The binder covers a stretch of β-sheet on the small subunit of molybdopterin converting factor from Pedobacter, along with the edge of a helix, nearby loops and the C-terminal tail. The surface mixes exposed hydrophobic side chains with charged and polar ones.

Target sequence: MEIELITFGKIVDFLPAQKIMLEDIPDTDGLKLYLEKSYPQLKTMKYKLALDQQMVQSNAQLKNNARIAIMPPFSGG

Starting antibody Fv: VH: QVQLVQSGAEVKKPGASVKVSCKAFGYTFTDYLIHWVRQAPGQGLEWVGWIHPLTGITNYAQKFQGRVTMTRDTSISTAYMELSRLRSDDTAVYYCARGDPRRITIDIWGQGTMVTVSS VL: DIQMTQSPSSVSASVGDRVTIACRASESDDDNLNWYQQRPGKAPQLLIYAASNLQSGVPSRFSGSGSGTDFTLTINSLQPEDFATYYCQQHDFILWTFGGGTKLEIK

The predicted pose of the binder on its target:
Amino acid sequence: MEIELITFGKIVDFLPAQKIMLEDIPDTDGLKLYLEKSYPQLKTMKYKLALDQQMVQSNAQLKNNARIAIMPPFSGG
Amino acid sequence: QVQLVQSGAEVKKPGASVKVSCKAFGYTFTDYLIHWVRQAPGQGLEWVGWIHPLTGITNYAQKFQGRVTMTRDTSISTAYMELSRLRSDDTAVYYCARGDPRRITIDIWGQGTMVTVSS
Amino acid sequence: DIQMTQSPSSVSASVGDRVTIACRASESDDDNLNWYQQRPGKAPQLLIYAASNLQSGVPSRFSGSGSGTDFTLTINSLQPEDFATYYCQQHDFILWTFGGGTKLEIK
Repeated sequence: MEIELITFGKIVDFLPAQKIMLEDIPDTDGLKLYLEKSYPQLKTMKYKLALDQQMVQSNAQLKNNARIAIMPPFSGG
Repeated sequence: QVQLVQSGAEVKKPGASVKVSCKAFGYTFTDYLIHWVRQAPGQGLEWVGWIHPLTGITNYAQKFQGRVTMTRDTSISTAYMELSRLRSDDTAVYYCARGDPRRITIDIWGQGTMVTVSS
Repeated sequence: DIQMTQSPSSVSASVGDRVTIACRASESDDDNLNWYQQRPGKAPQLLIYAASNLQSGVPSRFSGSGSGTDFTLTINSLQPEDFATYYCQQHDFILWTFGGGTKLEIK
């Protein structure tokens, strides 16, 4: 499946906005592991995901053309 | 120099649609968001939505969901906002503005486009 | 959606005065708040981002403070060019909301 990814804050420096083709990654927990493997700087920082304009609070299913935003924690971070 | 240049004023009848253009100069168009913000005469600023020009991802304020469409043409560094089923309370100046995804700001504003909806 | 309340809606002040404008968000867990200035007949301009960071080129008489739900913009030693309307703006990266604005008039 293809997902659309945008990034904010200092994450922009190493993970630019892009479209990603995913294989065998059906949910946001899997996406986090994939992104952390591909972009190791994510492992050393806190970050949040949004899926289709909603903050991801727990593991959520992905569908083709899902819109993912990756952002630093809110200022309390 | 960085600037956003918008299309000219429009006069429309209720029920029509309007499409406003916003051409970017002096920066890499696909590296920044484009926000649309409107301001009715004598009123405050109202966020309409944004588009990410590289991916085409959009996010709209709930009030405009279903009536607004934001698009872009990266070959000419131009963003568009189309608002349909116009009514008199859509009369406003419509601004496009550059969103800096790193600082999370709206930092460069176009000159605004007056859209007047009247019978 | 986060609701933003700005106060006062207008204020009259003299050149040289210190002016404080308040902004309150309905929900808190961040300092994702920006301030904008709009002079009559002009597009808005960014003044302050992330509650307290001054945008490049903005005079040091402007400052922002606050966290959580309560934020302030302060103008020390008001100048004639500061006659404008000021907006706070909250975001969660995805959705953006402006406050109602505060019109600053010169006595």

All structures and outcomes here are computed predictions of the binding interface, not measurements. Numbering runs sequentially along each chain. Binder residues carry VH or VL, and residues without a prefix belong to the target. Each variant is built on the best design so far, the incumbent, and compared with it.

When VH T58I and VL I94D are introduced, the predicted complex is tighter. In CDR-L3, VL I94 rests against M71, whereas the aspartate forms a salt bridge with R67. In CDR-H2, VH T58 only grazes R67, while the isoleucine variant makes a backbone hydrogen bond to it. VH N59 also gains a hydrogen bond to R67, and VH Y60 a backbone hydrogen bond to Q53. This polar network plausibly outweighs some lost packing on F8 and A17, though neither substitution can be credited alone. Both are carried forward.

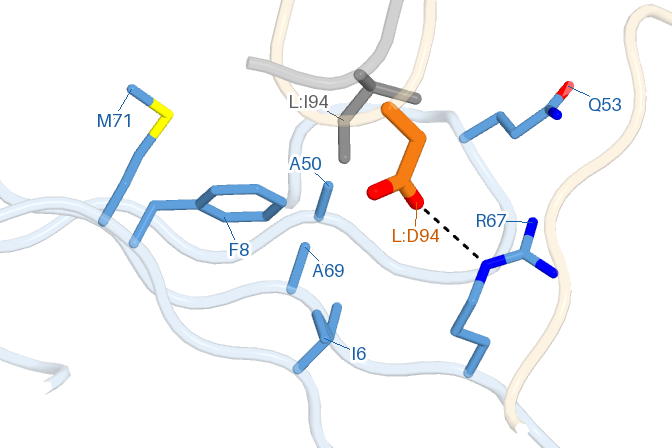
VL I94D beside target R67, M71 and Q53, with the old side chain gray, the new one orange and target residues blue. The close-ups each come from a single predicted structure, whose polar contacts are dashed; the text goes by what most predictions agree on, which may be fewer bonds.

VH N59V with VL F93E is expected to weaken binding sharply. The variant has no reliable pose, so only the old contacts offer an explanation. Valine cannot make the side-chain hydrogen bonds that VH N59 offers Q53 and R67, and glutamate puts a charge where VL F93 lies against K48, A50, M55 and M71. Either change could be responsible.

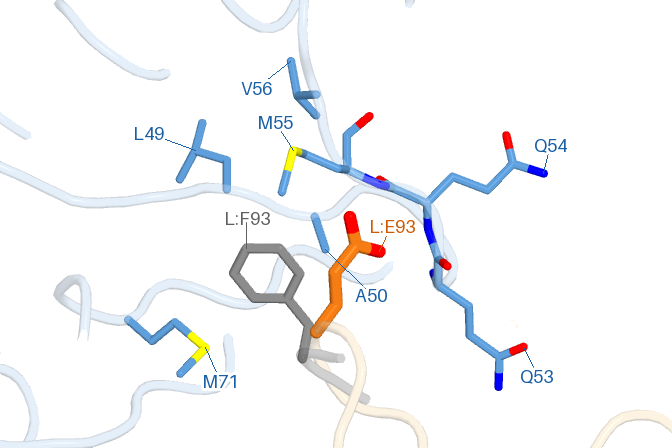
VL F93E laid onto the incumbent's pose, near target A50, M55 and M71.

The paired CDR-H2 and CDR-L1 substitutions VH I57L and VL D30G greatly weaken predicted binding. Leucine lies against I6 and R67, where isoleucine touches E4, and VH N59 loses its hold on R67. Glycine gives up the salt bridge from VL D30 to K48 and the packing on F74. The cost may come from either loop or both.

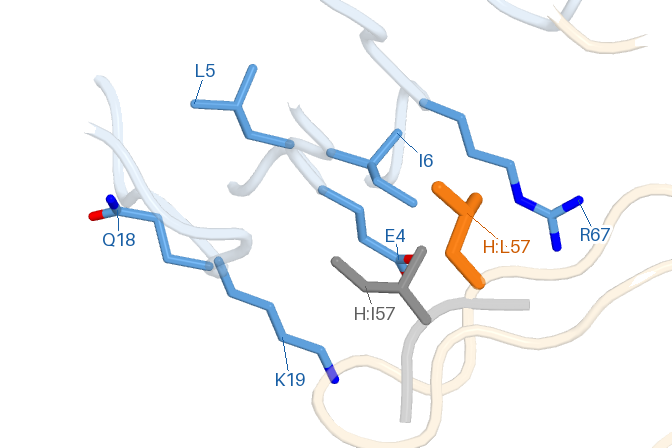
VH I57L among target E4, I6 and R67.

When VH I57V and VL D30E are introduced, the modelled complex is much weaker. Valine keeps the E4 contact and adds R67. Glutamate preserves the charge yet loses the K48 salt bridge and only brushes F74, which suggests that side-chain length matters. VH Y60 and VL L95 also let go of Q53, and new packing on Q18, F8 and A69 apparently does not compensate. The effects of the two substitutions cannot be separated.

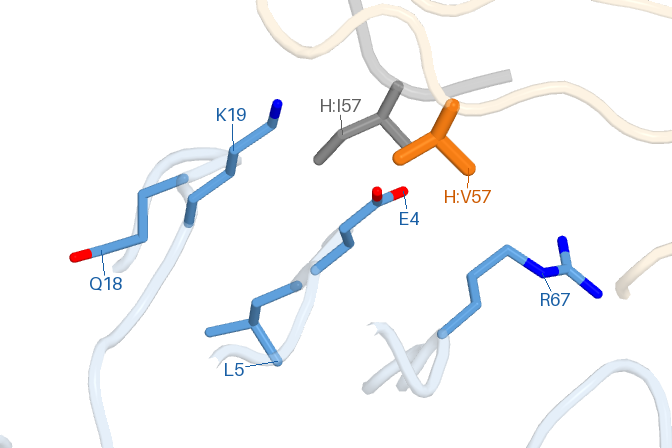
VH I57V near target E4, K19 and R67.

VL F93L is expected to leave binding about as it is. Leucine covers the same K48, A50, M55 and M71 patch as phenylalanine, so an aliphatic side chain seems able to stand in for the ring. Added packing of VH P101 on F8 and VL D94 on A69 brings no clear benefit, and the incumbent keeps phenylalanine.

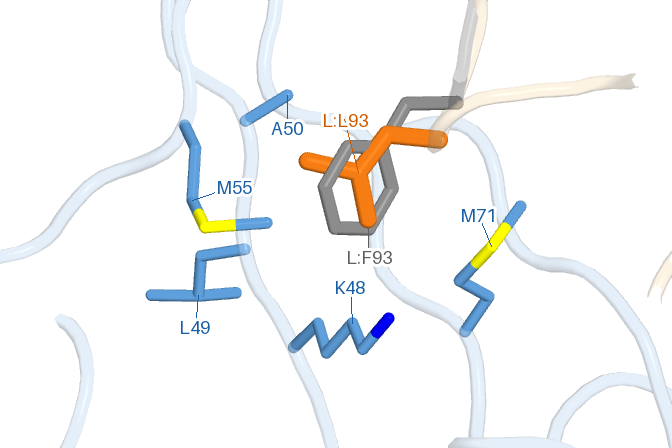
VL F93L with target K48, A50, M55 and M71.

The CDR-H3 substitution VH R102N severely weakens modelled binding. Arginine lies against V12 and forms a salt bridge with D13 on the target helix. The shorter, neutral asparagine does neither, and the binder adopts a different pose in which this residue just reaches G77. The charge pair probably helps fix the binder's orientation.

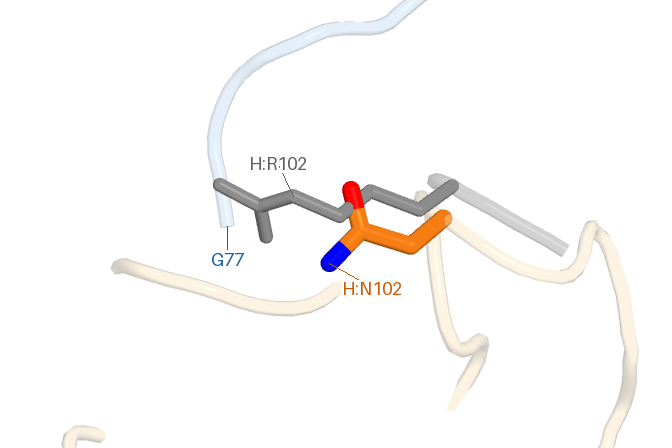
VH R102N near target G77, with the old binder laid onto the new pose.

With VL D94Y in place, the predicted complex is weaker. Tyrosine settles against A50, Q53 and A69, but the salt bridge to R67 disappears, as do the hydrogen bonds from VH N59 to R67 and from VH Y60 to Q53. Extra packing appears to be a poor exchange for this polar network, even with new contacts elsewhere at A17, F8 and S75.

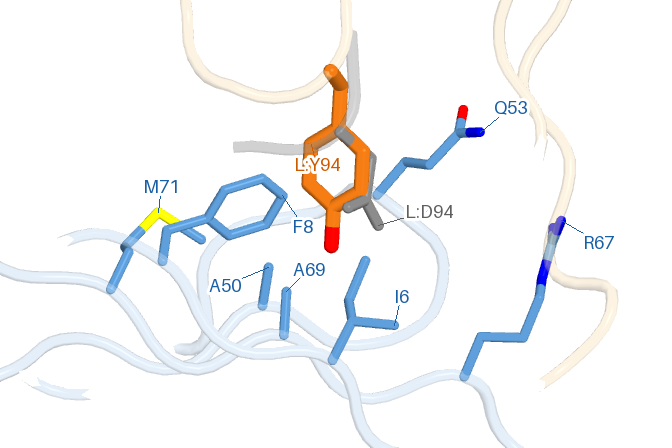
VL D94Y among target A50, Q53, R67 and A69.

VH L33D is expected to weaken binding greatly. This CDR-H1 leucine sits against the ring of F8, and the aspartate variant cannot be placed on the target with confidence. A likely reason is that the substitution removes hydrophobic contact and would strip water from a carboxylate without giving it a partner.

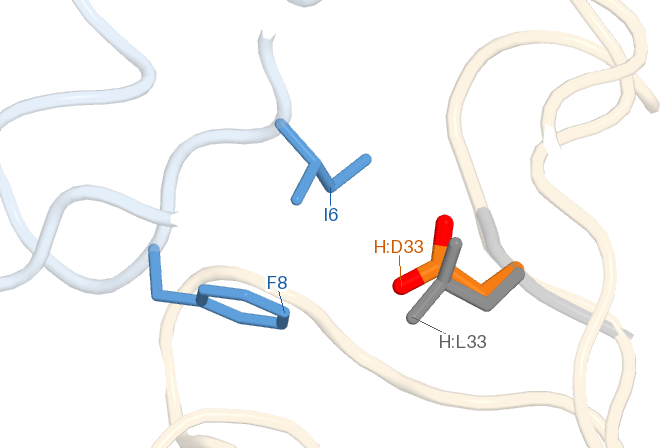
VH L33D laid onto the incumbent's pose, beside target I6 and F8.

In CDR-H2, VH I57R strongly reduces predicted binding. Isoleucine contacts E4, which might seem a natural partner for arginine, but no dependable pose emerges. K19 and R67 are also close, so charge repulsion or crowding by the long side chain may be the cause.

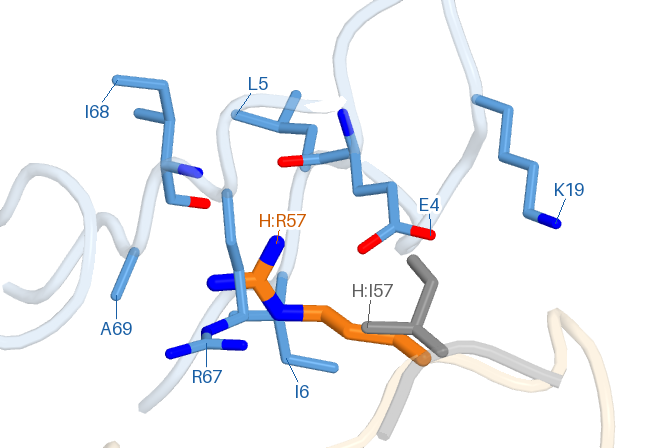
VH I57R laid onto the incumbent's pose, near target E4, K19 and R67.

When VH H52W and VL F93W are introduced, the computed complex is far weaker. The binder takes a different pose: VH H52 lies on I6 and A17, whereas its replacement meets M71 and F74. VL W93 retains K48 and M71 but trades A50 and M55 for P72, P73 and F74. One or both indole rings may be too bulky for the original arrangement.

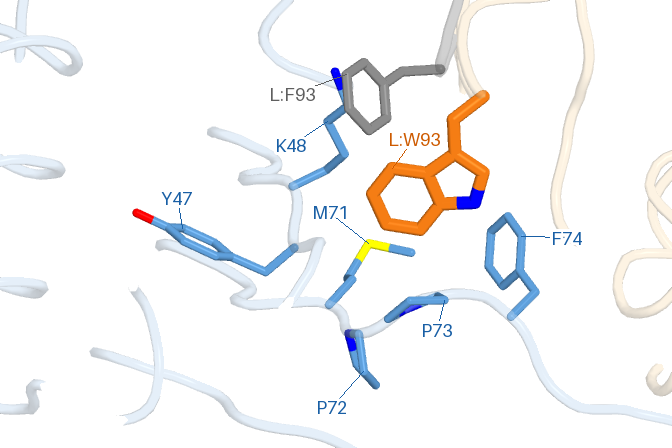
VL F93W near target K48, M71 and F74, with the old binder laid onto the new pose.

VL D31E is expected to improve binding. The CDR-L1 aspartate skims F74, S75 and G76, while the longer glutamate makes a glancing contact with K48, and VL D94 gains packing on A69. Bringing a negative charge toward the lysine may help, but contacts this faint do not really explain the gain. The substitution joins the incumbent.

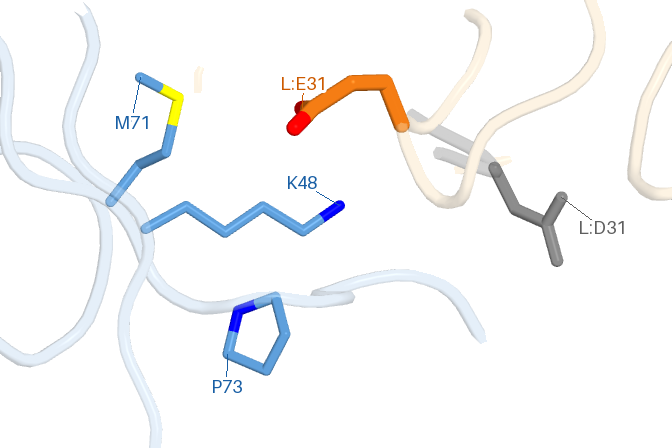
VL D31E near target K48, M71 and P73, with the old binder laid onto the new pose.

The adjacent substitution VL N32S weakens predicted binding. Asparagine and serine both lie against F74, so the contacts leave the result unexplained. The smaller serine may simply fill the space beside the target's tail less well.

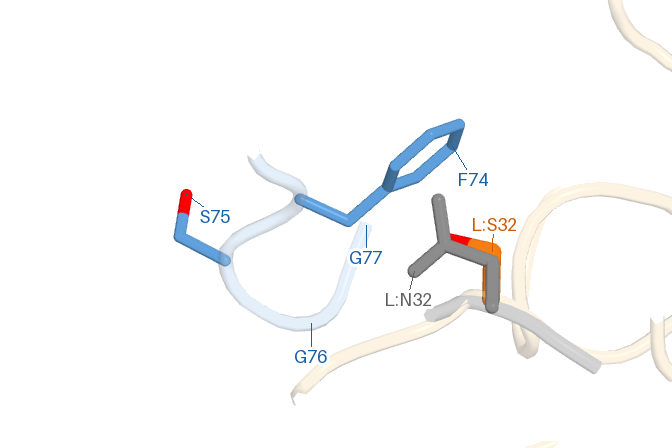
VL N32S beside target F74, S75 and G76.

When VH N59Q and VL D94Y are combined, the modelled complex is much weaker. Glutamine loses the asparagine's hydrogen bonds to Q53 and R67, and tyrosine again removes the R67 salt bridge. The pose shifts, VH L33 leaves F8, and VH Y60 and VH Q62 lose hydrogen bonds to Q53. The setback exceeds that of VL D94Y alone, hinting that the longer amide fits poorly, although the incumbent differs between the two comparisons.

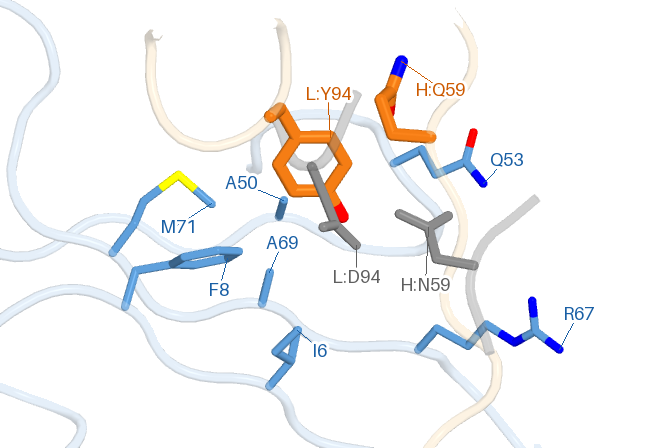
VL D94Y and VH N59Q with target A50, Q53, R67 and A69.

VH W50Y is expected to strengthen binding. Both aromatic side chains rest on I6 from CDR-H2, and no change of contact accounts for the improvement. The smaller ring may be easier to seat against the sheet. Tyrosine is carried forward.

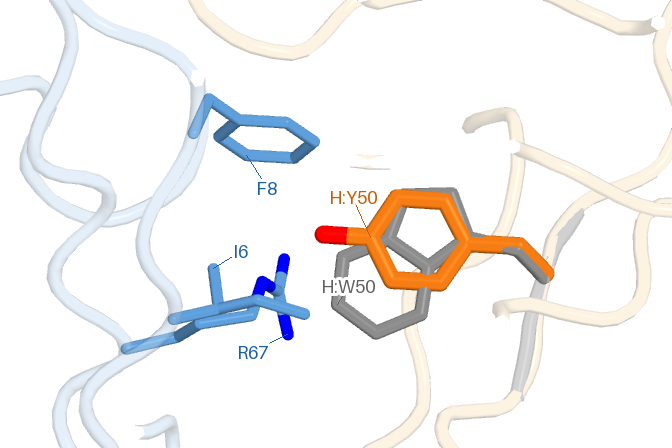
VH W50Y beside target I6, F8 and R67.

Back in CDR-L1, VL N32I leaves predicted binding about the same. In this incumbent the asparagine hydrogen-bonds to S75. Isoleucine leans on F74 instead, and VL D94 gains contact with F8. Packing seems to offset the lost hydrogen bond, and asparagine stays.

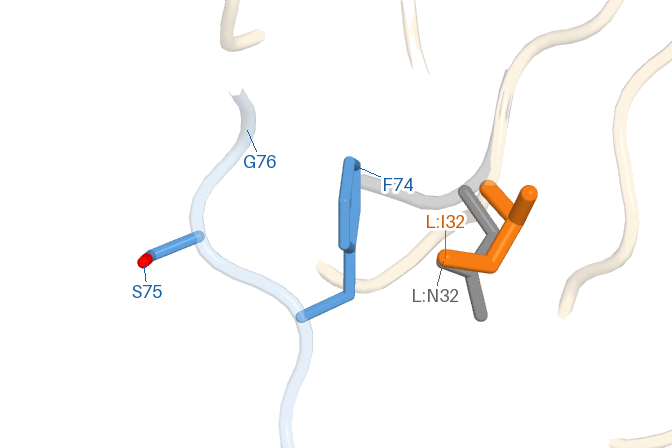
VL N32I beside target F74, S75 and G76.

The best design overall carries VH W50Y, VH T58I, VL D31E and VL I94D. It is predicted to bind far better than the starting Fv, and its interface is modelled with confidence.

Final design: VH: QVQLVQSGAEVKKPGASVKVSCKAFGYTFTDYLIHWVRQAPGQGLEWVGYIHPLTGIINYAQKFQGRVTMTRDTSISTAYMELSRLRSDDTAVYYCARGDPRRITIDIWGQGTMVTVSS VL: DIQMTQSPSSVSASVGDRVTIACRASESDDENLNWYQQRPGKAPQLLIYAASNLQSGVPSRFSGSGSGTDFTLTINSLQPEDFATYYCQQHDFDLWTFGGGTKLEIK

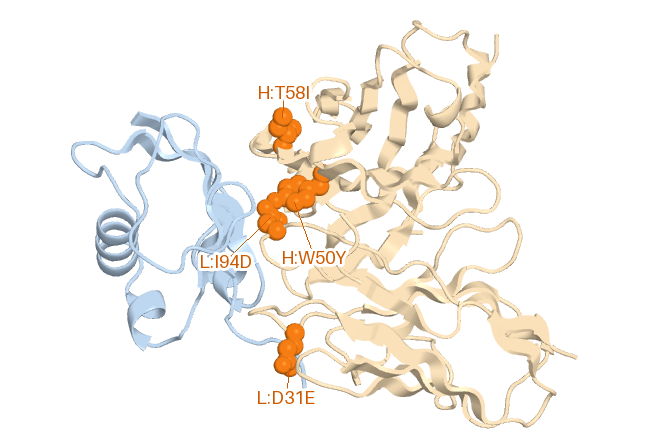
The whole final complex, with the target pale blue, the binder pale orange and the side chains that differ from the start as orange spheres.

The predictions favor a binder that covers the target's I6 and F8 with hydrophobic side chains and supplies polar partners around them. In the final model, VH Y50 and VH H52 cover I6, with tyrosine preferred to tryptophan at VH 50. VH L33, VH P101, VH I104 and VL W96 surround F8. At the helix, the long, positive VH R102 pairs with D13.

Around Q53 and R67, the favored arrangement is a short amide at VH 59, backbone hydrogen bonds at VH 58 and VH 60, and aspartate over tyrosine at VL 94. That aspartate contacts A69 in the final model without its earlier R67 salt bridge, so the bridge itself may not be essential. VH 57 is best left as isoleucine on present evidence, though leucine and valine appear only alongside other substitutions.

Near K48, the predictions favor an acidic CDR-L1 with VL D30 and VL E31, although VL D29 supplies the salt bridge in the final model. VL 93 accepts phenylalanine or leucine beside M55, and VL 32 accepts asparagine or isoleucine beside the tail. The predictions argue against aspartate at VH 33, arginine at VH 57, serine at VL 32 and a short neutral residue at VH 102. From paired substitutions only, they also discourage replacing VH N59 or VL D30, placing a charge at VL 93, and putting tryptophans at VH 52 and VL 93.